# Reading a helical binder against an HxlR-type domain, change by change

The surface covered here is mostly helical, with a loop residue or two at its edge. It mixes greasy patches of isoleucine, leucine, methionine and alanine with a generous scatter of glutamates, so a binder has to offer it both oily side chains and positive charge. The target is an HTH hxlR-type domain-containing protein; domains of this family are known as bacterial DNA-binding regulators. The binder is a 91-residue minibinder. Structures and outcomes alike were computed from modelled interfaces, and nothing was measured at the bench.

Target sequence: MTPSKPVTPGIDPNRADHCRVVAAVLDRIGDKWTIMVVSELTDGPARFTEIMREIGGITHRMLTLTLRGLERDGLVTRTAYATVPPRVEYELTELGHTLTTTLIPLAHWSEANWQTIRASQQRHDARSDSVRADQATVPE

Starting design: SMLRHVFRLALNAAKRAMGSEKEWKIQLSYLLAIAKLIKAEKPSKEVDSVIASVKDLLKRKPKEKETRKKMDKLIKKGKKLIKKLKKDDDN

In silico complex, binder last:
Amino acid sequence: MTPSKPVTPGIDPNRADHCRVVAAVLDRIGDKWTIMVVSELTDGPARFTEIMREIGGITHRMLTLTLRGLERDGLVTRTAYATVPPRVEYELTELGHTLTTTLIPLAHWSEANWQTIRASQQRHDARSDSVRADQATVPE
Amino acid sequence: SMLRHVFRLALNAAKRAMGSEKEWKIQLSYLLAIAKLIKAEKPSKEVDSVIASVKDLLKRKPKEKETRKKMDKLIKKGKKLIKKLKKDDDN
């Protein structure tokens, strides 16, 4: 019998899964449709068409994807009532409500600073165009 | 503009935070800051009424019965402002 070699240390699957889940949540909170959908649900349950009407500009596909993601993450529950006709409602979970309090300072910061950010973007883009033009004229 | 949606979030967060004076005052401070941004963009008597109500509540304690009545009135004023902002966005 040959002795066992030490197992090469690999990525800890629990740490990798932890990082993946946190990163996915951070990506979700940066999505504008998430903020708008969560805002419409903050006062209680709502139907799909009610949410879509209130947001304006959201497509059926985009609202479907947003609600599925929120449901998958445990931030929203979907309840189907056996009425005639059937009724489906979406509601924030308690975890979903705790997420809303973390979104507020980020969204406020974004709204308070958007013009400063836009001005910086414009300056950067103008500088990048100048550098590109200078490189296009190479003397012999 | 996201201000209508952010205001709605902040209004509900302040309502839900009344079990802790510290957290409640933090959420009211955000609500005030957001209402001032709304006023700067679209002045109205509705936003002025909200600002005055939040400033008054910031001087109070959350466990008093009168404070809960005033918070309920702020929620009603806030919902009215949200509807006005929604109508303005649609037009």

In the starting model, the binder's helix 1 did most of the work. Its Met2, His5 and Leu9 met the target's Ile35, Met36, Ser39, Thr100 and Ile104, while its Arg4, Arg8 and Arg16 paired with target glutamates. Helix 2 added Tyr30, Ile34 and Leu37 against the target's Ile104, Pro105, His108, Glu111 and Ala112. Each variant below is compared with the reference, meaning the best design so far, which at first is this one.

## Arg4Glu and Arg16Glu

Both changes reversed a charge on helix 1. Arg4 had formed a salt bridge with the target's Glu40, and Arg16 had formed one with Glu94 while packing on His97.

Carrying Arg4Glu and Arg16Glu, the binder was predicted to attach to the target much less firmly, so the reference stayed. The model did not settle on a trustworthy arrangement, so no new contacts can be read. The likely reason is repulsion: glutamates now stood where arginines had faced glutamates.

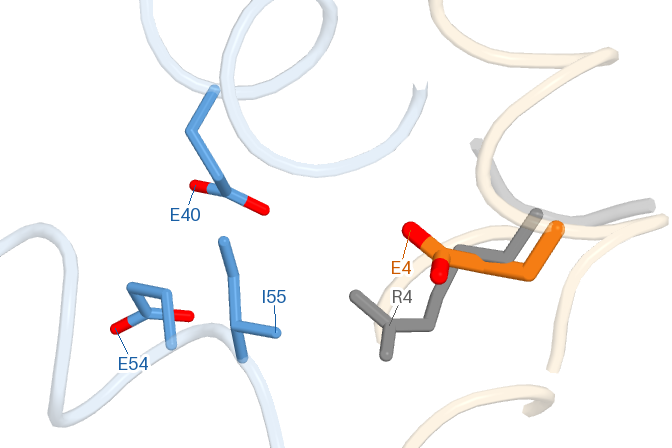
Close-up of Arg4Glu with the target's Glu40, Glu54 and Ile55; the old side chain is gray, the new one orange and the target's residues blue. Each close-up shows one of several predicted models, with close polar atoms joined by dashes; some don't hold up in repeat predictions, and the text doesn't count them.

## Leu3Phe and Ala13Met

Leu3 had packed on the target's Glu111. Ala13, also on helix 1, had only grazed Thr101 and Ile104. Both changes brought in larger side chains.

With Leu3Phe and Ala13Met introduced, the computed verdict for binding was a large impairment, and the reference was kept. The pose was again too uncertain to show what the new residues touched. Added bulk may have been hard to fit, but the pair cannot say at which position.

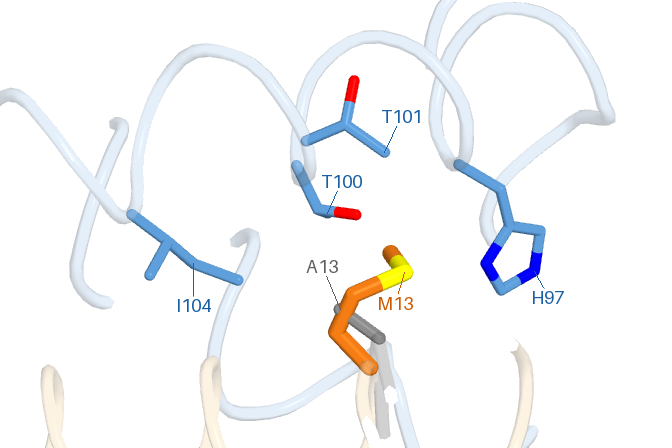
Close-up of Ala13Met with the target's His97, Thr100, Thr101 and Ile104.

## His5Met and Arg16Lys

His5 had packed on the target's Met36, and its backbone had hydrogen-bonded to Ser39. Arg16 had its salt bridge with Glu94 and its packing on His97. Lysine would keep the positive charge there; methionine would replace a polar ring with a flexible, oily chain.

The modelled variant associated far less readily with the target than the reference did, and neither change was carried forward. Without a dependable pose, the contacts don't explain why, and the loss cannot be assigned to either position.

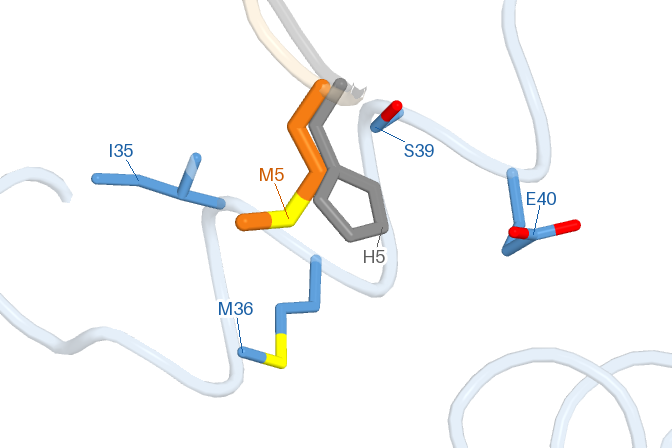
Close-up of His5Met with the target's Ile35, Met36, Ser39 and Glu40.

## Arg8Lys, Leu9Met and Gln27His

Arg8 had formed salt bridges with the target's Glu40 and Asp43 and hydrogen-bonded to the backbone of Ser39. Leu9 had packed on Val38, Ser39, Thr100 and Ile104. Gln27, on helix 2, had just brushed Ile104.

With these three changes, the binder was predicted to bind the target more avidly, a plain improvement, and the variant became the new reference. Lys8 kept its salt bridge with Glu40 and packed on Asp43, Met9 reached Leu103 as well as Ser39, Thr100 and Ile104, and His27 packed on Thr101. The unchanged His5 gained a hydrogen bond to Glu40 and packing on Ile55. Flexible Met9 may have suited the oily patch, though the three changes were never separated.

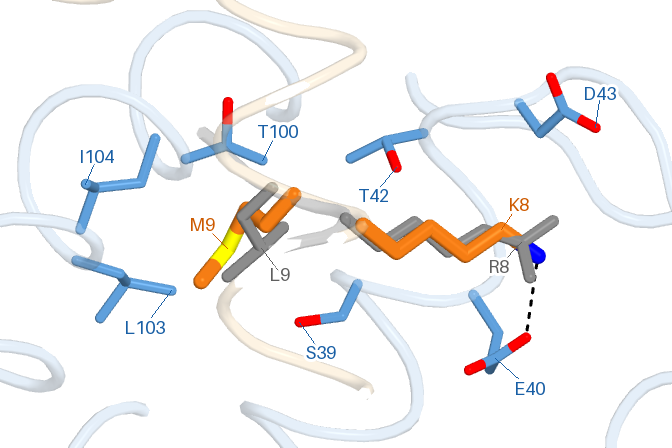
Close-up of Leu9Met and Arg8Lys with the target's Ser39, Glu40, Thr42, Asp43, Thr100, Leu103 and Ile104.

## Tyr30Leu and Leu37Glu

Both positions lie on helix 2. Tyr30 packed on the target's Ile104, Pro105 and His108, and Leu37 packed on Glu111 and Ala112.

Scoring Tyr30Leu with Leu37Glu suggested plainly poorer binding to the target, so the reference stood. Leu30 still packed on Ile104 and Pro105 but no longer on His108, while Glu37 made only passing contact with His108 and Ala112. A likely contributor is the negative charge placed near the target's Glu111 in exchange for an oily side chain.

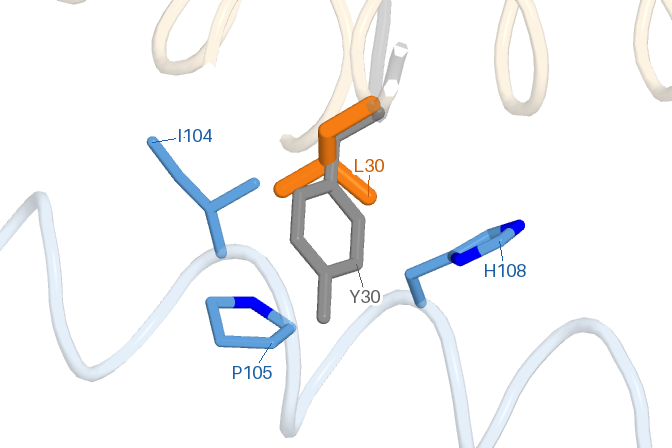
Close-up of Tyr30Leu with the target's Ile104, Pro105 and His108.

## Ala10Pro, Arg16Tyr and Tyr30Trp

Ala10 packed on the target's Ile104 from helix 1. Arg16 held Glu94 by a salt bridge and both packed on and hydrogen-bonded to His97. Tyr30 again packed on Ile104, Pro105 and His108.

In this variant, predicted recognition of the target was much poorer than in the reference, which was retained. Pro10 and Trp30 kept the packing of the residues they replaced, but Tyr16 kept only the packing on His97. The lost charge pairing with Glu94 is one plausible cause; proline's tendency to disturb helices is another.

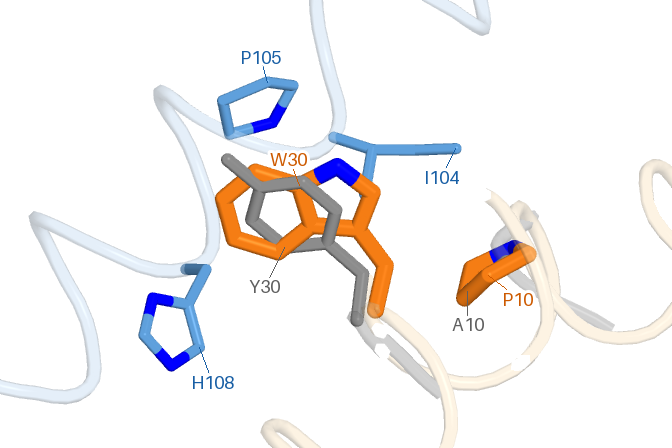
Close-up of Tyr30Trp and Ala10Pro with the target's Ile104, Pro105 and His108.

## Leu37Val and Glu41Lys

Leu37 packed on the target's Glu111 and Ala112. Glu41, further along helix 2, sat close to Glu111, an unfavorable meeting of like charges.

Carrying Leu37Val and Glu41Lys, the binder was predicted to attach much less firmly, and neither change was kept. Lys41 did form a salt bridge with Glu111, but Val37 had no lasting contact with the target, and Met2 lost its backbone hydrogen bond to Glu111. Valine's shorter side chain probably cost the packing, and the new salt bridge did not make up for the losses.

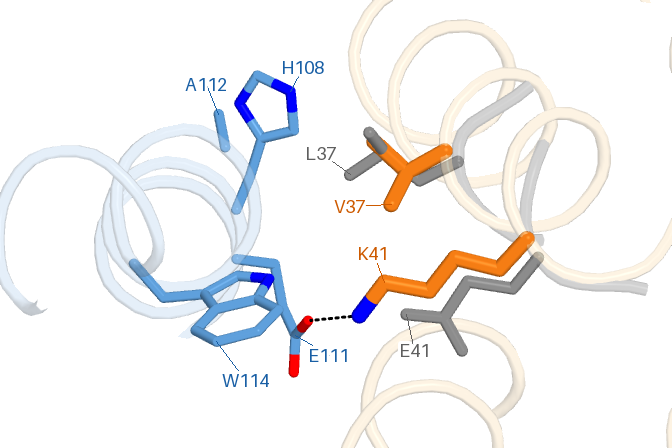
Close-up of Leu37Val and Glu41Lys with the target's His108, Glu111, Ala112 and Trp114.

## Ser1Ile, His5Thr and Tyr30Phe

Ser1, in the leading loop, touched the target's Glu111 only lightly. His5 packed on Met36 and Ile55, hydrogen-bonded to Glu40, and used its backbone to bond to Ser39. Tyr30 packed on Ile104, Pro105 and His108.

When these changes were introduced, the computed verdict was a large impairment, and the reference was unchanged. The complex was not modelled with enough confidence to list contacts. Small Thr5 could offer less surface to Met36 and Ile55 than histidine, a possible but unisolated reason.

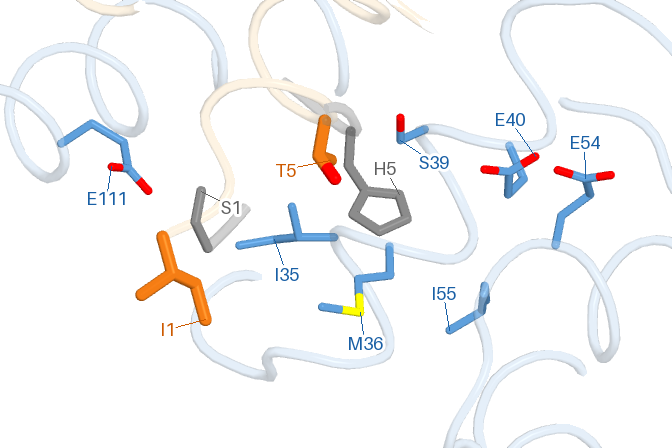
Close-up of His5Thr and Ser1Ile with the target's Ile35, Met36, Ser39, Glu40, Glu54, Ile55 and Glu111.

## Arg4His, Ala10Leu and Asn12Lys

All three positions are on helix 1. Arg4 formed a salt bridge with the target's Glu54 and hydrogen-bonded to its backbone. Ala10 packed on Ile104, and Asn12 packed on and hydrogen-bonded to Thr42.

The modelled variant associated with the target far less readily than the reference, which stayed in place. No reliable pose emerged. Histidine carries positive charge less dependably than arginine, which may have weakened the pairing with Glu54, but bulk at position 10 or the loss of Asn12 could matter equally.

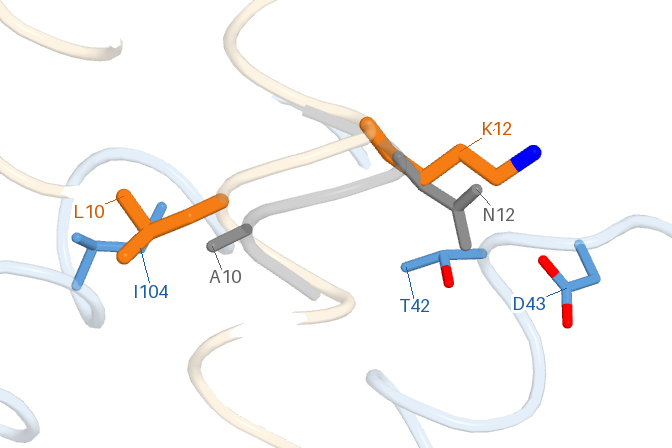
Close-up of Asn12Lys and Ala10Leu with the target's Thr42, Asp43 and Ile104.

## Ser1Ala, Met2Gln and Lys79Thr

Met2 packed on the target's Ile35 and Met36, with a backbone hydrogen bond to Glu111. Ser1 lightly touched Glu111, and Lys79, on helix 4, lightly touched Asp43.

With these changes, the binder was expected to bind the target much less avidly, so they were dropped. Gln2 kept only a faint contact with Glu111, Ala1 remained peripheral, and Thr79 had no stable contact. The likeliest reason is that polar glutamine suits the oily Ile35 and Met36 less well than methionine.

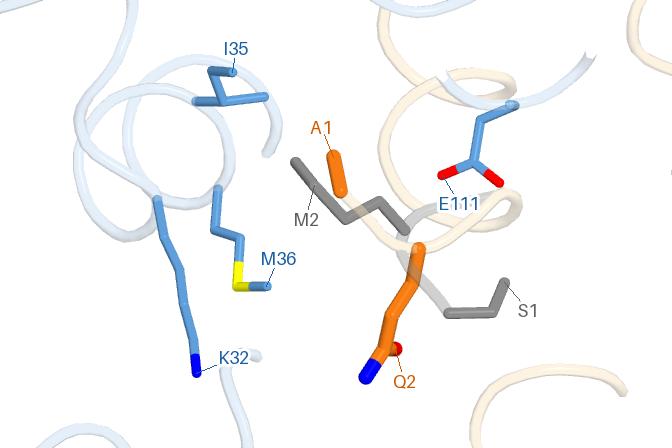
Close-up of Met2Gln and Ser1Ala with the target's Lys32, Ile35, Met36 and Glu111.

## Met9Asp and Asn12Met

Met9 packed on the target's Ser39, Thr100, Leu103 and Ile104. Asn12 packed on Thr42 and hydrogen-bonded to it.

Scoring Met9Asp with Asn12Met suggested far poorer binding to the target, and the reference held. The pose could not be trusted, so new contacts are unknown. A charged aspartate is a poor match for Leu103 and Ile104, and methionine cannot replace asparagine's side-chain hydrogen bond.

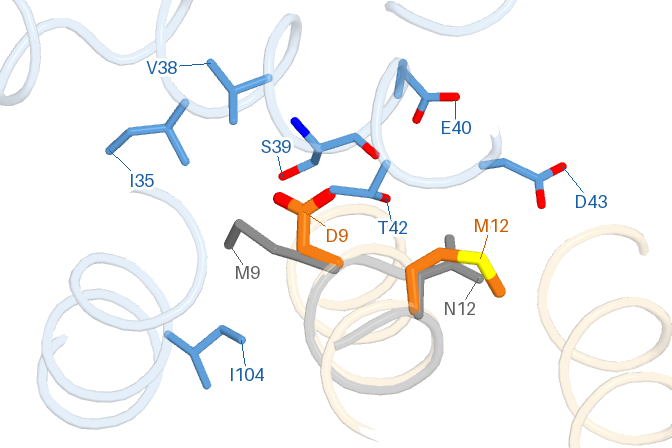
Close-up of Met9Asp and Asn12Met, laid onto the earlier design's pose, with the target's Ile35, Val38, Ser39, Glu40, Thr42, Asp43 and Ile104.

## Met9Asp, Ala13Arg and Ile34Leu

Met9 had the same contacts as before. Ala13 skimmed the target's Ile104, and Ile34, on helix 2, packed on His108.

In this variant, predicted recognition of the target was much poorer than in the reference, which remained. Once more the model gave no arrangement worth interpreting. Aspartate among oily neighbors is again a reasonable suspect, although large, charged Arg13 may have contributed.

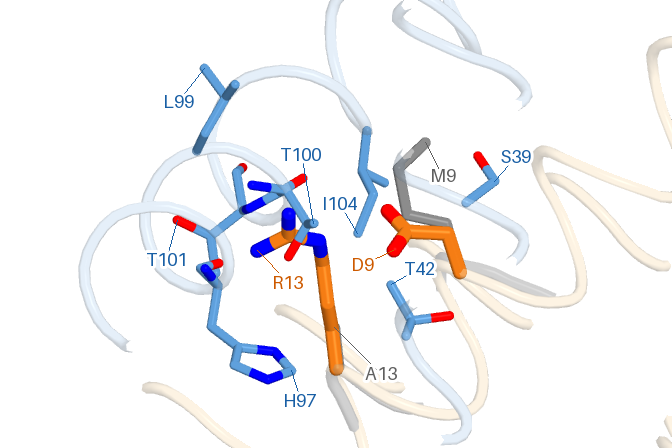
Close-up of Met9Asp and Ala13Arg, laid onto the earlier design's pose, with the target's Ser39, Thr42, His97, Leu99, Thr100, Thr101 and Ile104.

## Leu3Tyr and Ala10Asn

Leu3 packed on the target's Glu111, and Ala10 packed on Ile104.

Carrying Leu3Tyr and Ala10Asn, the binder was predicted to attach much less firmly, and the reference was kept. Yet Tyr3 and Asn10 still packed on the same target residues. His5 lost its hydrogen bond to Glu40 and its packing on Ile55, but these contacts don't fully explain so large a drop.

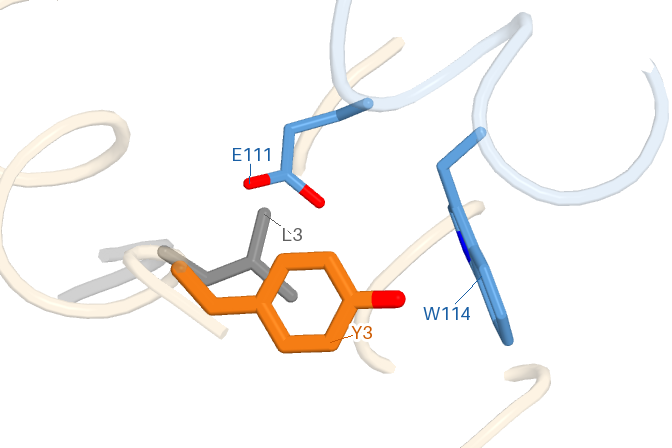
Close-up of Leu3Tyr with the target's Glu111 and Trp114.

## Lys8Glu and Glu41Gln

Lys8 formed a salt bridge with the target's Glu40 and packed on Asp43. Glu41 sat near the like-charged Glu111.

With both changes introduced, the computed verdict was a large impairment, so neither went forward. Glu8 now faced Glu40 with the same charge, while Gln41 had no steady contact. Repulsion at position 8 is the probable reason; removing the clash at position 41 did not rescue the variant.

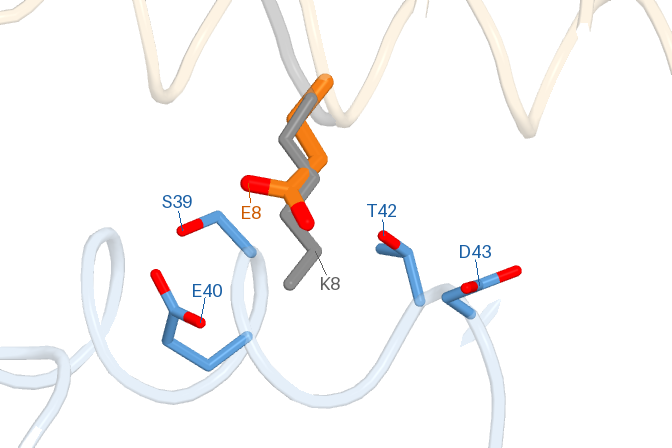
Close-up of Lys8Glu with the target's Ser39, Glu40, Thr42 and Asp43.

## Leu3Lys and Arg16Asn

Leu3 packed on the target's Glu111. Arg16 had its salt bridge with Glu94 and its hydrogen bond and packing with His97.

The modelled variant associated far less readily with the target than the reference, which stayed. Lys3 gained a salt bridge with Glu111, but Asn16 lost both Glu94 and His97, barely reaching Thr42 instead. Losing the positive charge opposite Glu94 may have outweighed the gain at position 3.

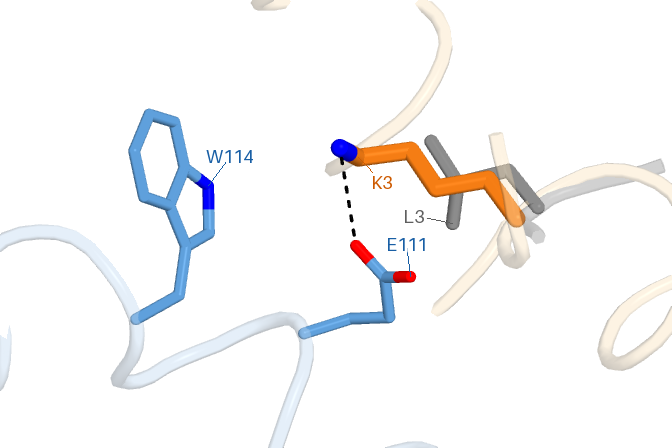
Close-up of Leu3Lys with the target's Glu111 and Trp114.

## His5Phe and Asp89Glu

His5 packed on the target's Met36 and Ile55, hydrogen-bonded to Glu40, and used its backbone to bond to Ser39. Asp89, on helix 4, had no steady contact with the target.

With these changes, the binder was predicted to bind the target more avidly, again a plain improvement, and the variant became the new reference. Phe5 packed on Met36, Ser39, Glu40 and Ile55 and kept the backbone bond to Ser39. Glu89 still touched nothing steadily. The oily aromatic ring probably suits Met36 and Ile55, though the two changes were not tested apart.

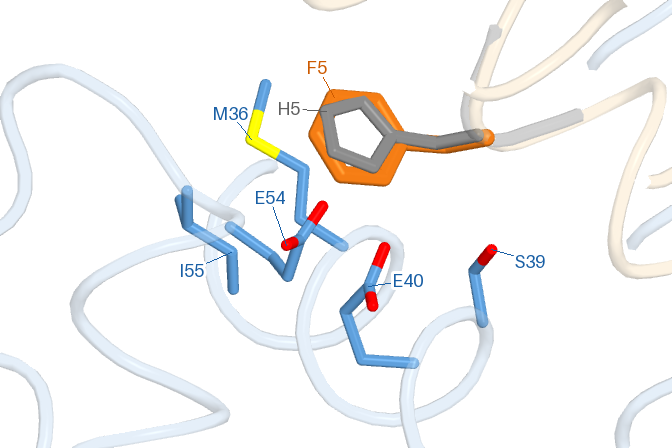
Close-up of His5Phe with the target's Met36, Ser39, Glu40, Glu54 and Ile55.

## Leu31Ala and Glu41Arg

Both positions are on helix 2. Leu31 had no steady contact with the target, and Glu41 remained close to the like-charged Glu111.

Scoring Leu31Ala with Glu41Arg suggested essentially unchanged binding to the target, so the reference was not replaced. Neither Ala31 nor Arg41 made a steady contact. Asn12 gained hydrogen bonds to Thr42's backbone and Asp43, while Arg4 lost its salt bridge with Glu54, a mixed picture that fits a small net effect.

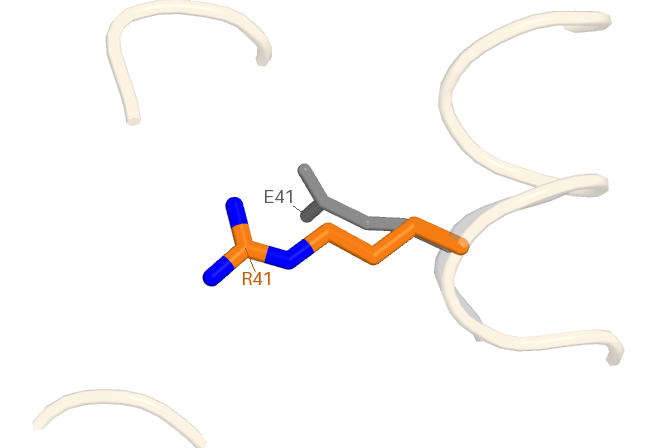
Close-up of Glu41Arg, with no target residue close enough to be drawn.

## The best design and what this target wants

The overall best was the His5Phe and Asp89Glu variant, which also carries Arg8Lys, Leu9Met and Gln27His. It was predicted to be far better than the starting design.

Final design: SMLRFVFKMALNAAKRAMGSEKEWKIHLSYLLAIAKLIKAEKPSKEVDSVIASVKDLLKRKPKEKETRKKMDKLIKKGKKLIKKLKKDEDN

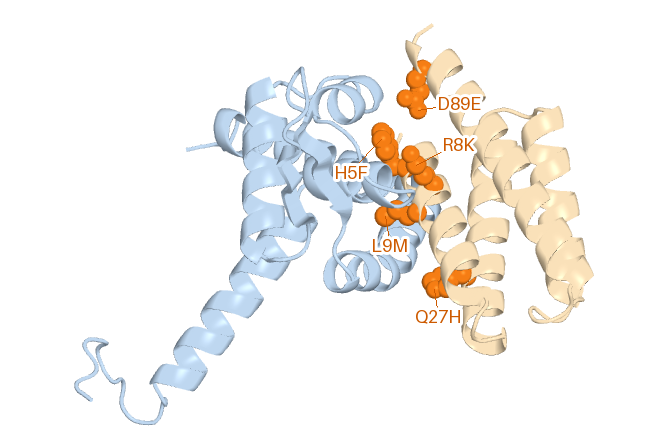
The whole final complex, with the target pale blue, the binder pale orange, and the side chains that differ from the start shown as orange spheres.

The predictions favor a helix 1 that alternates oil and positive charge. Met2, Phe5 and Met9 serve the target's Ile35, Met36, Ile55, Leu103 and Ile104; aspartate at position 9 should be avoided. Arg4, Lys8 and Arg16 answer Glu40, Glu54, Asp43 and Glu94, and every variant that put glutamate at one of them fared much worse. At position 16, even lysine came with a large loss, though alongside His5Met.

Positions 10 and 13 appear to want small alanine, and position 12 asparagine, for Thr42. Leu3 is best left alone, since phenylalanine, tyrosine and lysine all arrived with large losses. On helix 2, Tyr30 and Leu37 look worth keeping against Pro105, His108 and Ala112. Easing the like-charge contact at Glu41 never brought a predicted gain. Most of these changes were tried in company, so the lessons about single positions remain tentative.